The binder covers a largely helical face of the core-binding (CB) domain-containing protein from Faecalitalea cylindroides, where a patch of aromatic and aliphatic side chains is bordered by charged ones. All structures and effects on binding described here are inferred by computation, not observed in experiments.

Target sequence: MAIYSRMHNGKKQWQYRTYYKAIDGSRKQKNSKWFDTKKEAVLEESVFIQRKKDEPYCNLTFKEVCDLWMEQNYRRLKPTTCYTKKVYINMLSPFHDIKIENIKSVDVDTFFESKKSKS

Starting 86-residue minibinder: DEAFRRARSFLRDFEATSDVSDSVRSIARRILRRIREFRREIRRAGGDDDDSARIERQPLYQEALLLMDIFMFYRRRRRRRREEEE

Modelled complex:
């Protein structure tokens, strides 16, 4: 947690720079906009940190989790394997926009039954 | 077929010892059942000579494995974040 100040057009402004844990487990930095008061910068940092704690992995869509999975694994996989995984991710498109915590077993059954009848 | 064995072994150990949400557990169990059904169908139809390669070429089998991998990846990440907050 760090609060920075600057002079801009004769006015002192304040920025928070804070670290948070991204969905992939990596540590990332947020640099805020410049606020007119230090109090405002401190308050907005607290709101951001609380939102990141309340923004659990359960708000991610299935596609967002797929993208994170690919980002973490692409270096360990051969290029042809990465391509094949992308093809199969695309075939799971009925799940893409659904929040992953909201996917239920009936949705999975429906997906496989629809594929079974078409193939 | 290393990915299938890993997912199956992980799910067995996981169901025996973990306090996982019923929704995630039910999804994993359904996917694993589908994978077992595919293996049985291939084995019954053609014997064992090329069963593993034939199963791996089935698009629906690969989609099931990937779905399993994505859910396991998500669950592992959620578990790590919870532990760090404690």
């Amino acid at each position: 947690m760090a609060i920075y100040s600057r002079m801009h057009n004769g006015k002192k402004q304040w920025q928070y720079r804070t670290y948070y844990k991204a969905i992939d487990g990596s540590r990332k930095q947020k640099n805020s906009k410049w606020f007119d008061t230090k109090k405002e910068a401190v308050l907005e940092e607290s709101v951001f940190i609380q939102r990141k704690k309340d923004e659990p992995y359960c708000n991610l869509t299935f596609k967002e989790v797929c993208d994170l999975w690919m980002e973490q694994n692409y270096r360990r996989l051969k290029p042809t394997t990465c391509y094949t995984k992308k093809v199969y991710i695309n075939m799971l498109s009925p799940f893409h926009d659904i929040k992953i915590e909201n996917i239920k077993s009936v949705d999975v059954d429906t997906f496989f039954e629809s594929k079974k009848s078409k193939s | 077929d290393e990915a299938f064995r890993r997912a199956r072994s992980f799910l067995r150990d996981f169901e025996a010892t973990s306090d996982v949400s019923d929704s995630v557990r039910s999804i994993a169990r359904r996917i694993l059942r589908r994978i077992r059904e595919f293996r049985r169908e291939i084995r019954r139809a053609g014997g064992d000579d090329d069963d593993s390669a034939r199963i791996e070429r089935q698009p629906l089998y690969q989609e099931a494995l990937l779905l399993m991998d994505i859910f396991m990846f998500y669950r592992r990440r959620r578990r790590r974040r919870r532990e760090e907050e404690e």

Binder helix 3 lays Leu66, Leu67, Ile70 and Phe71 across the patch, which includes target Phe62, Trp69, Leu92 and Ile103. Helix 2 runs alongside, pairing arginines with target Asp109 and Glu113. Each variant is made from, and compared with, the best design so far, called the template.

Arg33→Ser with Phe73→Met is predicted to be neutral. Arg33, on helix 2, only grazes target Asp109, so serine has little to lose. On helix 3, methionine keeps the phenylalanine's contacts with target Val65, Leu68 and Trp69 but not Gln72, suggesting that a flexible nonpolar chain can stand in for the ring. The template is unchanged.

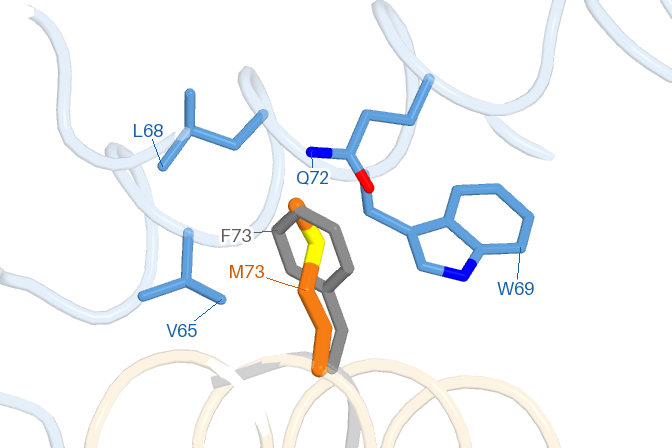
Phe73→Met beside target Val65, Leu68, Trp69 and Gln72, with the old side chain gray, the new one orange and target residues blue. Throughout, dashed lines are the polar contacts of just the one model drawn; the text counts only contacts that most of the models share.

Gln62→Val and Arg81→Gln, both on helix 3, are also predicted to be neutral and are not kept. Valine rests on target Tyr88 as glutamine does. Position 81 stays against target Tyr57 but loses its hydrogen bond to the backbone of target Lys52, which appears dispensable.

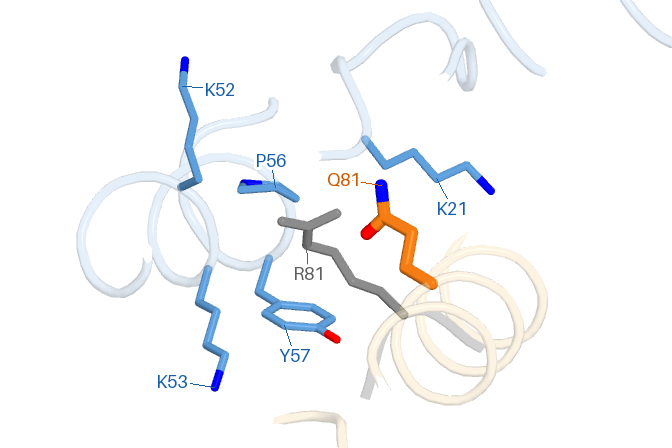
Arg81→Gln with target Lys21, Lys52, Lys53, Pro56 and Tyr57.

Combining Ser23→Ile with Asp69→Val is predicted to be strongly deleterious. In the template, Ser23 on helix 2 hydrogen-bonds to the backbone of target Ile103, and Asp69 on helix 3 lies against target Trp69. The variant cannot be placed reliably on the target and is discarded. Replacing a small hydroxyl-bearing side chain with a bulky branched one may prevent close approach, but either substitution could be responsible.

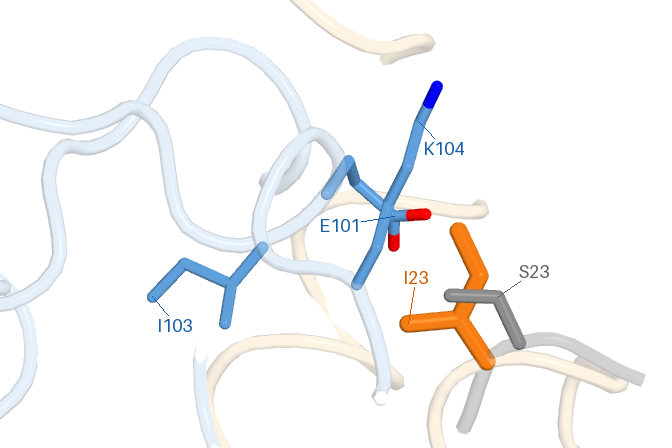
Ser23→Ile, superimposed on the template's pose, near target Glu101, Ile103 and Lys104.

Ile27→Val with Leu66→Met is predicted to be strongly beneficial. On helix 3, the longer methionine retains target Trp69, Tyr88, Ile89 and Leu92 and also reaches Lys85. On helix 2, valine keeps target Ile103 and Lys104 while releasing Ser105 and Val108. Hydrogen bonds appear from binder Ser23 to target Lys104 and between binder Ser26 and target Ser105, so the smaller residue may let helix 2 settle better. The two effects cannot be separated, and both substitutions enter the template.

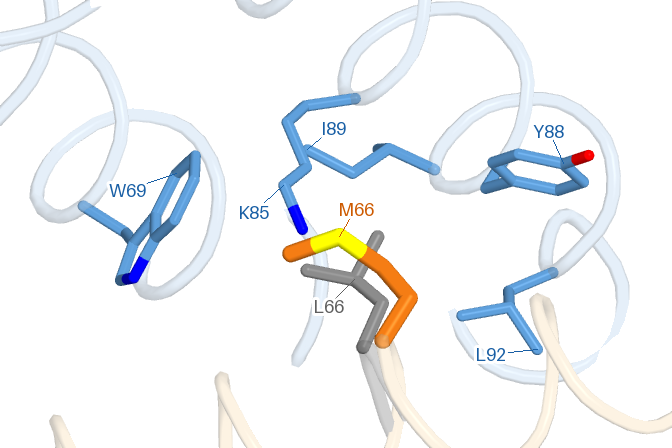
Leu66→Met among target Trp69, Lys85, Tyr88, Ile89 and Leu92.

On helix 2, Glu37→Gln with Phe38→Val is predicted to be neutral. Glutamine gives up a salt bridge to target Lys116, and valine only brushes target Phe112, whereas the ring meets both residues. New packing elsewhere, including binder Leu60 on target Phe112, may compensate. Neither change is retained.

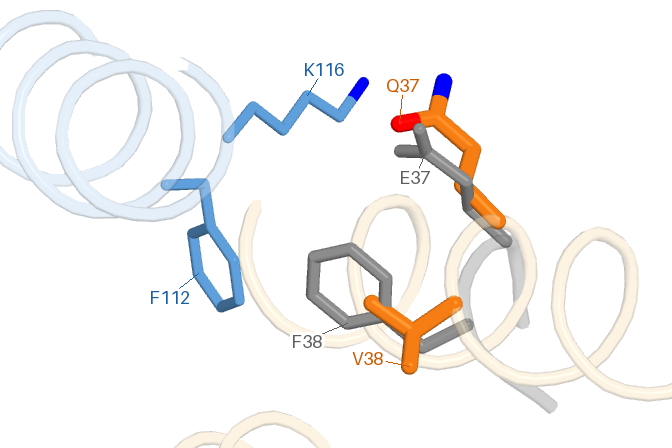
Phe38→Val and Glu37→Gln with target Phe112 and Lys116.

The prediction for Arg30→Lys with Arg57→Ile is neutral, and the template stands. Lysine preserves the salt bridge to target Asp109 and the packing on Ser105 and Val108, as suits another long, positive side chain. Isoleucine on helix 3 loses touch with target Lys116, which instead meets binder Glu41 and Leu60.

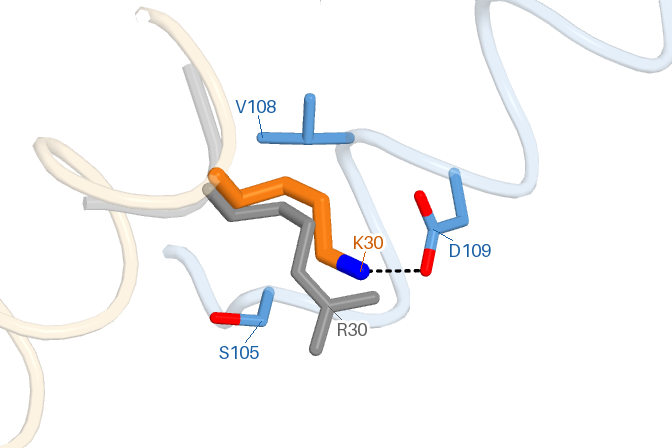
Arg30→Lys beside target Ser105, Val108 and Asp109.

Ser21→Asn with Ile31→Phe is predicted to be strongly deleterious and is set aside. Loop position 21 remains in marginal contact with target Glu101. On helix 2, Ile31 sits on target Val108, whereas phenylalanine finds no stable partner, and binder Ser26 loses its hydrogen bonding to target Ser105. The ring may be too large to let this helix seat properly, although the loop change could contribute.

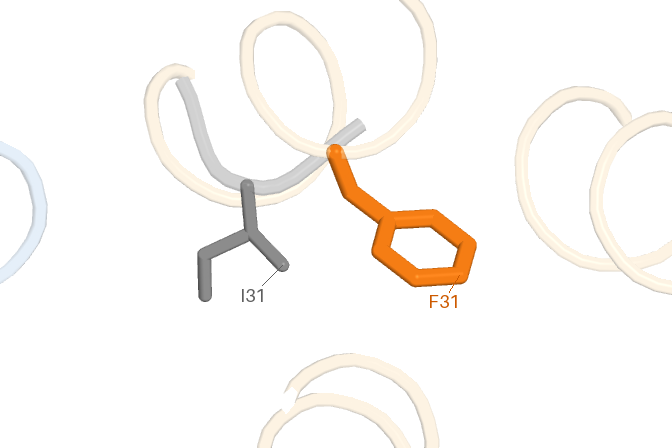
Ile31→Phe, with the template superimposed on the new pose and no target residue near enough to draw.

Glu56→Asp and Glu85→Ala, at opposite ends of helix 3, are together predicted to be neutral. The shorter side chains give up, respectively, packing on target Ser119 and a glancing contact with target Lys21. These peripheral contacts seem to matter little, and the template stays as it is.

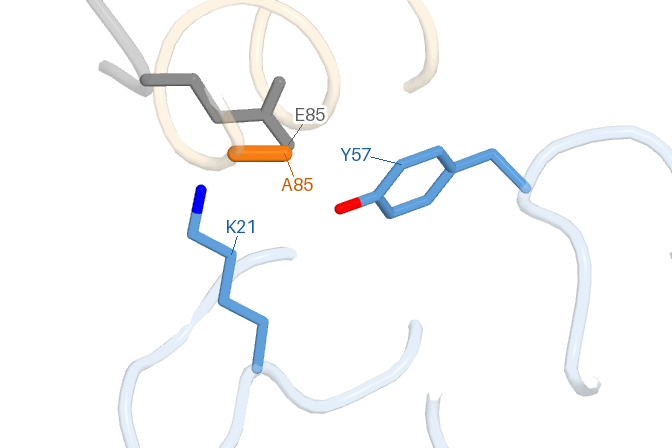
Glu85→Ala near target Lys21 and Tyr57, with the template superimposed on the new pose.

The helix 3 pair Leu67→Met and Arg77→Ile is predicted to be beneficial. Methionine keeps target Phe62, Leu92 and Phe95 and extends to Val108. Isoleucine trades the arginine's faint contacts with target Gly25, Leu68 and Gln72 for packing on Tyr57, while binder Phe71 gains target Phe62. Fuller nonpolar contact is a plausible explanation, though neither substitution is tested alone. Both are carried forward.

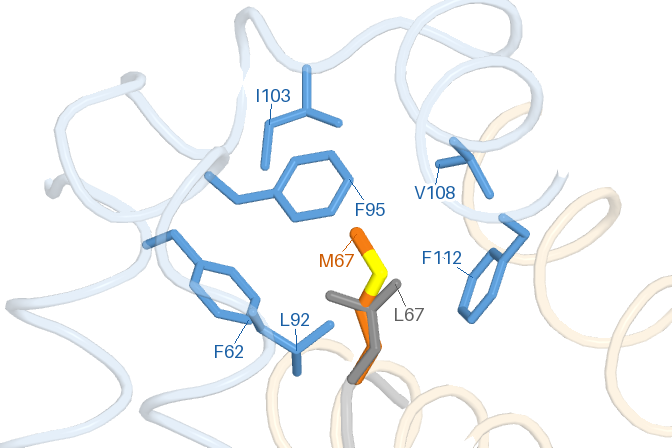
Leu67→Met among target Phe62, Leu92, Phe95, Ile103, Val108 and Phe112.

Phe38→Leu with Glu63→Ala is predicted to be neutral and is not adopted. Leucine holds target Phe112 but not Lys116. Alanine on helix 3 forfeits the salt bridge to target Lys115 while touching Met91 and Leu92. That bridge may be worth little, or a new one between binder Glu41 and target Lys116 may offset it.

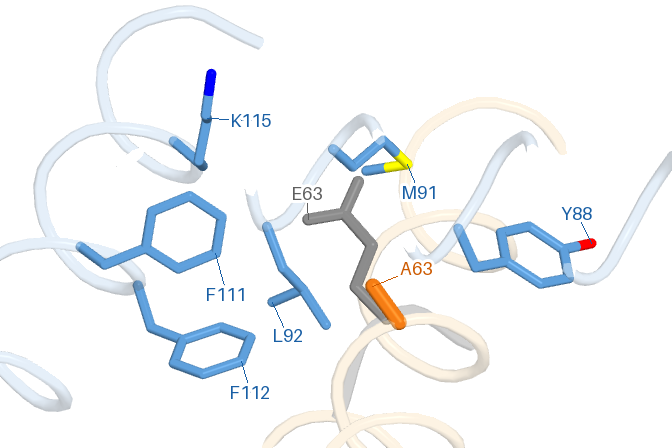
Glu63→Ala with target Tyr88, Met91, Leu92, Phe111, Phe112 and Lys115.

For Arg57→Tyr with Arg80→Phe, the predicted effect is again neutral. Tyrosine still lies against target Lys116 and removes a close pairing of positive charges, with no evident reward. Phenylalanine, late in helix 3, loses the arginine's slight contact with target Gln72. The template keeps both arginines.

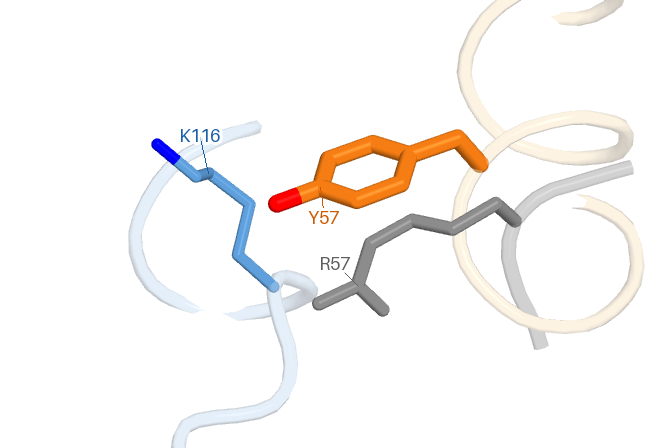
Arg57→Tyr beside target Lys116.

Pairing Arg57→Tyr with Glu63→Val is likewise predicted to be neutral. Tyrosine here only skims target Lys116. Valine exchanges the salt bridge to target Lys115 for broader packing on Tyr88, Met91, Leu92, Phe111 and Phe112, but binder Met66 loses target Leu92. Gains and losses may cancel, and the variant is not kept.

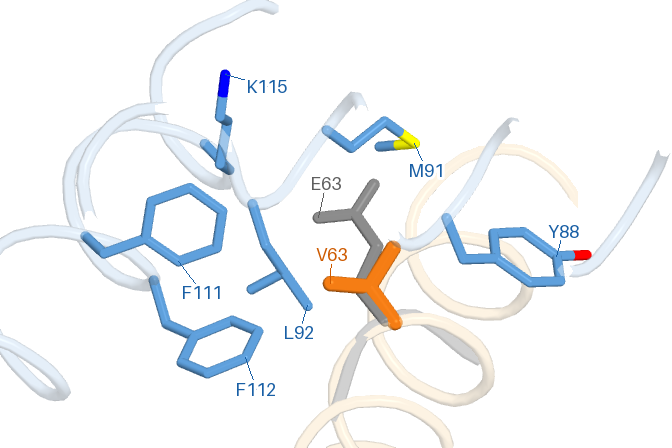
Glu63→Val with target Tyr88, Met91, Leu92, Phe111, Phe112 and Lys115.

Glu56→Leu with Met67→Gln is predicted to be neutral, leaving the template in place. Leucine touches target Ser119 without the glutamate's hydrogen bond. Glutamine keeps target Phe62 and Leu92 but loses Phe95 and Val108. The contacts do not explain why a polar amide is tolerated in so nonpolar a site, and the result cautions against crediting Met67 alone for the earlier gain.

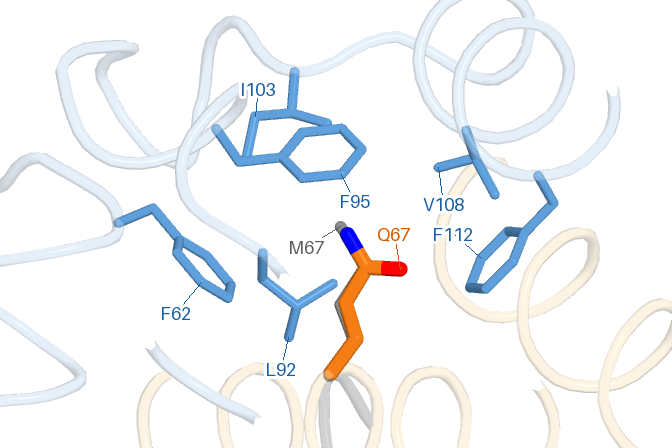
Met67→Gln among target Phe62, Leu92, Phe95, Ile103, Val108 and Phe112.

Tyr74→Lys with Arg78→Met, on helix 3, is predicted to be deleterious. Lysine still meets target Val65 and Ile100 and replaces the tyrosine's hydrogen bond to Glu101 with a salt bridge. Methionine stays on target Tyr57 but cannot keep the arginine's bridge to Glu101, which also loses its hydrogen bond from binder Ser21. Lysine apparently does not make up for the ring and this polar network, and the pair is dropped.

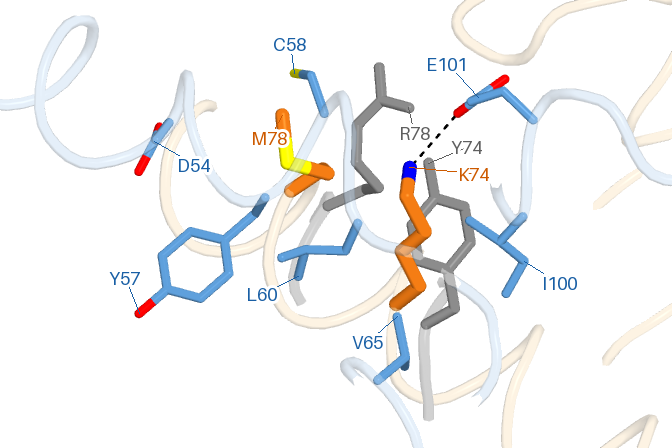
Tyr74→Lys and Arg78→Met with target residues including Tyr57, Val65, Ile100 and Glu101.

Arg80→Ala with Arg81→Ile is predicted to be neutral and is not carried forward. Alanine loses only a fleeting contact with target Gln72, and isoleucine lies on target Tyr57 as arginine does. As with glutamine earlier, position 81 seems not to need its charge.

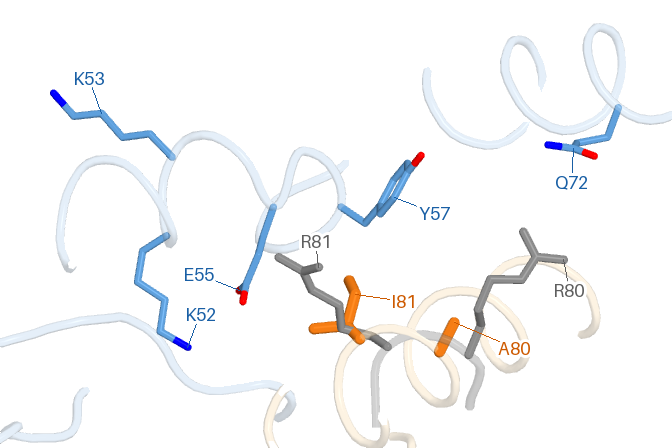
Arg81→Ile and Arg80→Ala with target Lys52, Lys53, Glu55, Tyr57 and Gln72.

Pro59→Leu with Phe73→His is predicted to be beneficial. Proline scarcely reaches target Tyr88, whereas leucine packs against target Met91 and may also suit helix 3 better. Histidine keeps target Leu68, Trp69 and Gln72 and regains Val65, and its polar ring may fit the edge of the patch. Binder Glu41 also gains a salt bridge to target Lys116, although some other helix 2 contacts lapse. Both substitutions join the template, their separate contributions unresolved.

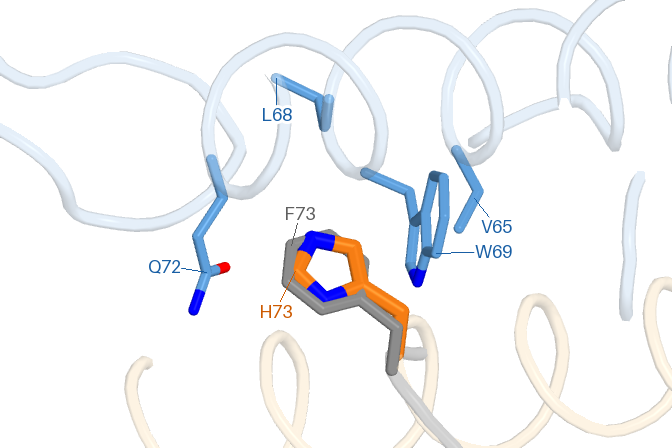
Phe73→His beside target Val65, Leu68, Trp69 and Gln72.

Arg57→Phe with Glu85→Arg is predicted to be neutral. Arg57 has no lasting target contact in this template, and phenylalanine merely grazes target Lys116. Arginine at position 85 loses a faint contact with target Tyr57. Both sites again appear peripheral, and neither change is kept.

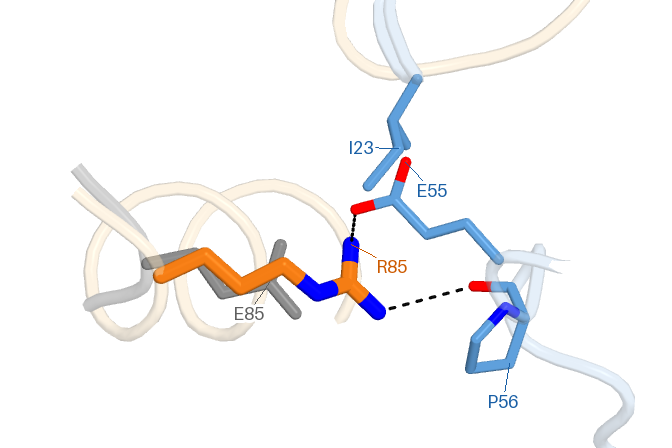
Glu85→Arg near target Ile23, Glu55 and Pro56, with the template superimposed on the new pose.

The best design overall carries Ile27→Val, Pro59→Leu, Leu66→Met, Leu67→Met, Phe73→His and Arg77→Ile. Together these are predicted to be strongly beneficial relative to the start, and the interface is modelled with confidence.

Final sequence: DEAFRRARSFLRDFEATSDVSDSVRSVARRILRRIREFRREIRRAGGDDDDSARIERQLLYQEALMMMDIFMHYRRIRRRRREEEE

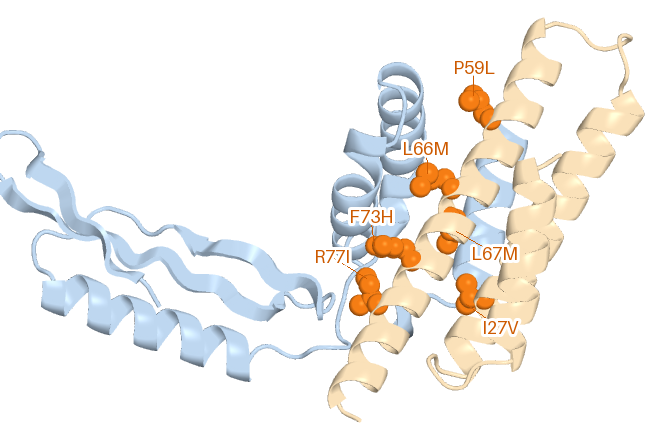
The final complex, with the target pale blue, the binder pale orange and side chains that differ from the start as orange spheres.

The predictions favor a binder whose helix 3 presents a continuous, mostly nonpolar face. Flexible Met66 and Met67 reach target Trp69 and Tyr88 on one side and Phe62 and Phe95 on the other, beside binder Ile70 and Phe71, which are never varied. Around them, the favored design places Leu59 on target Met91, the His73 ring on target Trp69 and Ile77 on target Leu60. It also keeps Ser21, Tyr74 and Arg78 as polar partners for target Glu101. On helix 2, the predictions favor compact side chains at positions 23, 27 and 31, and accept either arginine or lysine at 30, opposite target Asp109.

Binder positions 56, 57, 63, 80, 81 and 85 tolerate the changes tried, with no predicted gain. The changes to avoid, each seen only as a pair, are Ser23→Ile with Asp69→Val and Ser21→Asn with Ile31→Phe, which both add bulk where helix 2 meets the target, and the joint loss of Tyr74 and Arg78.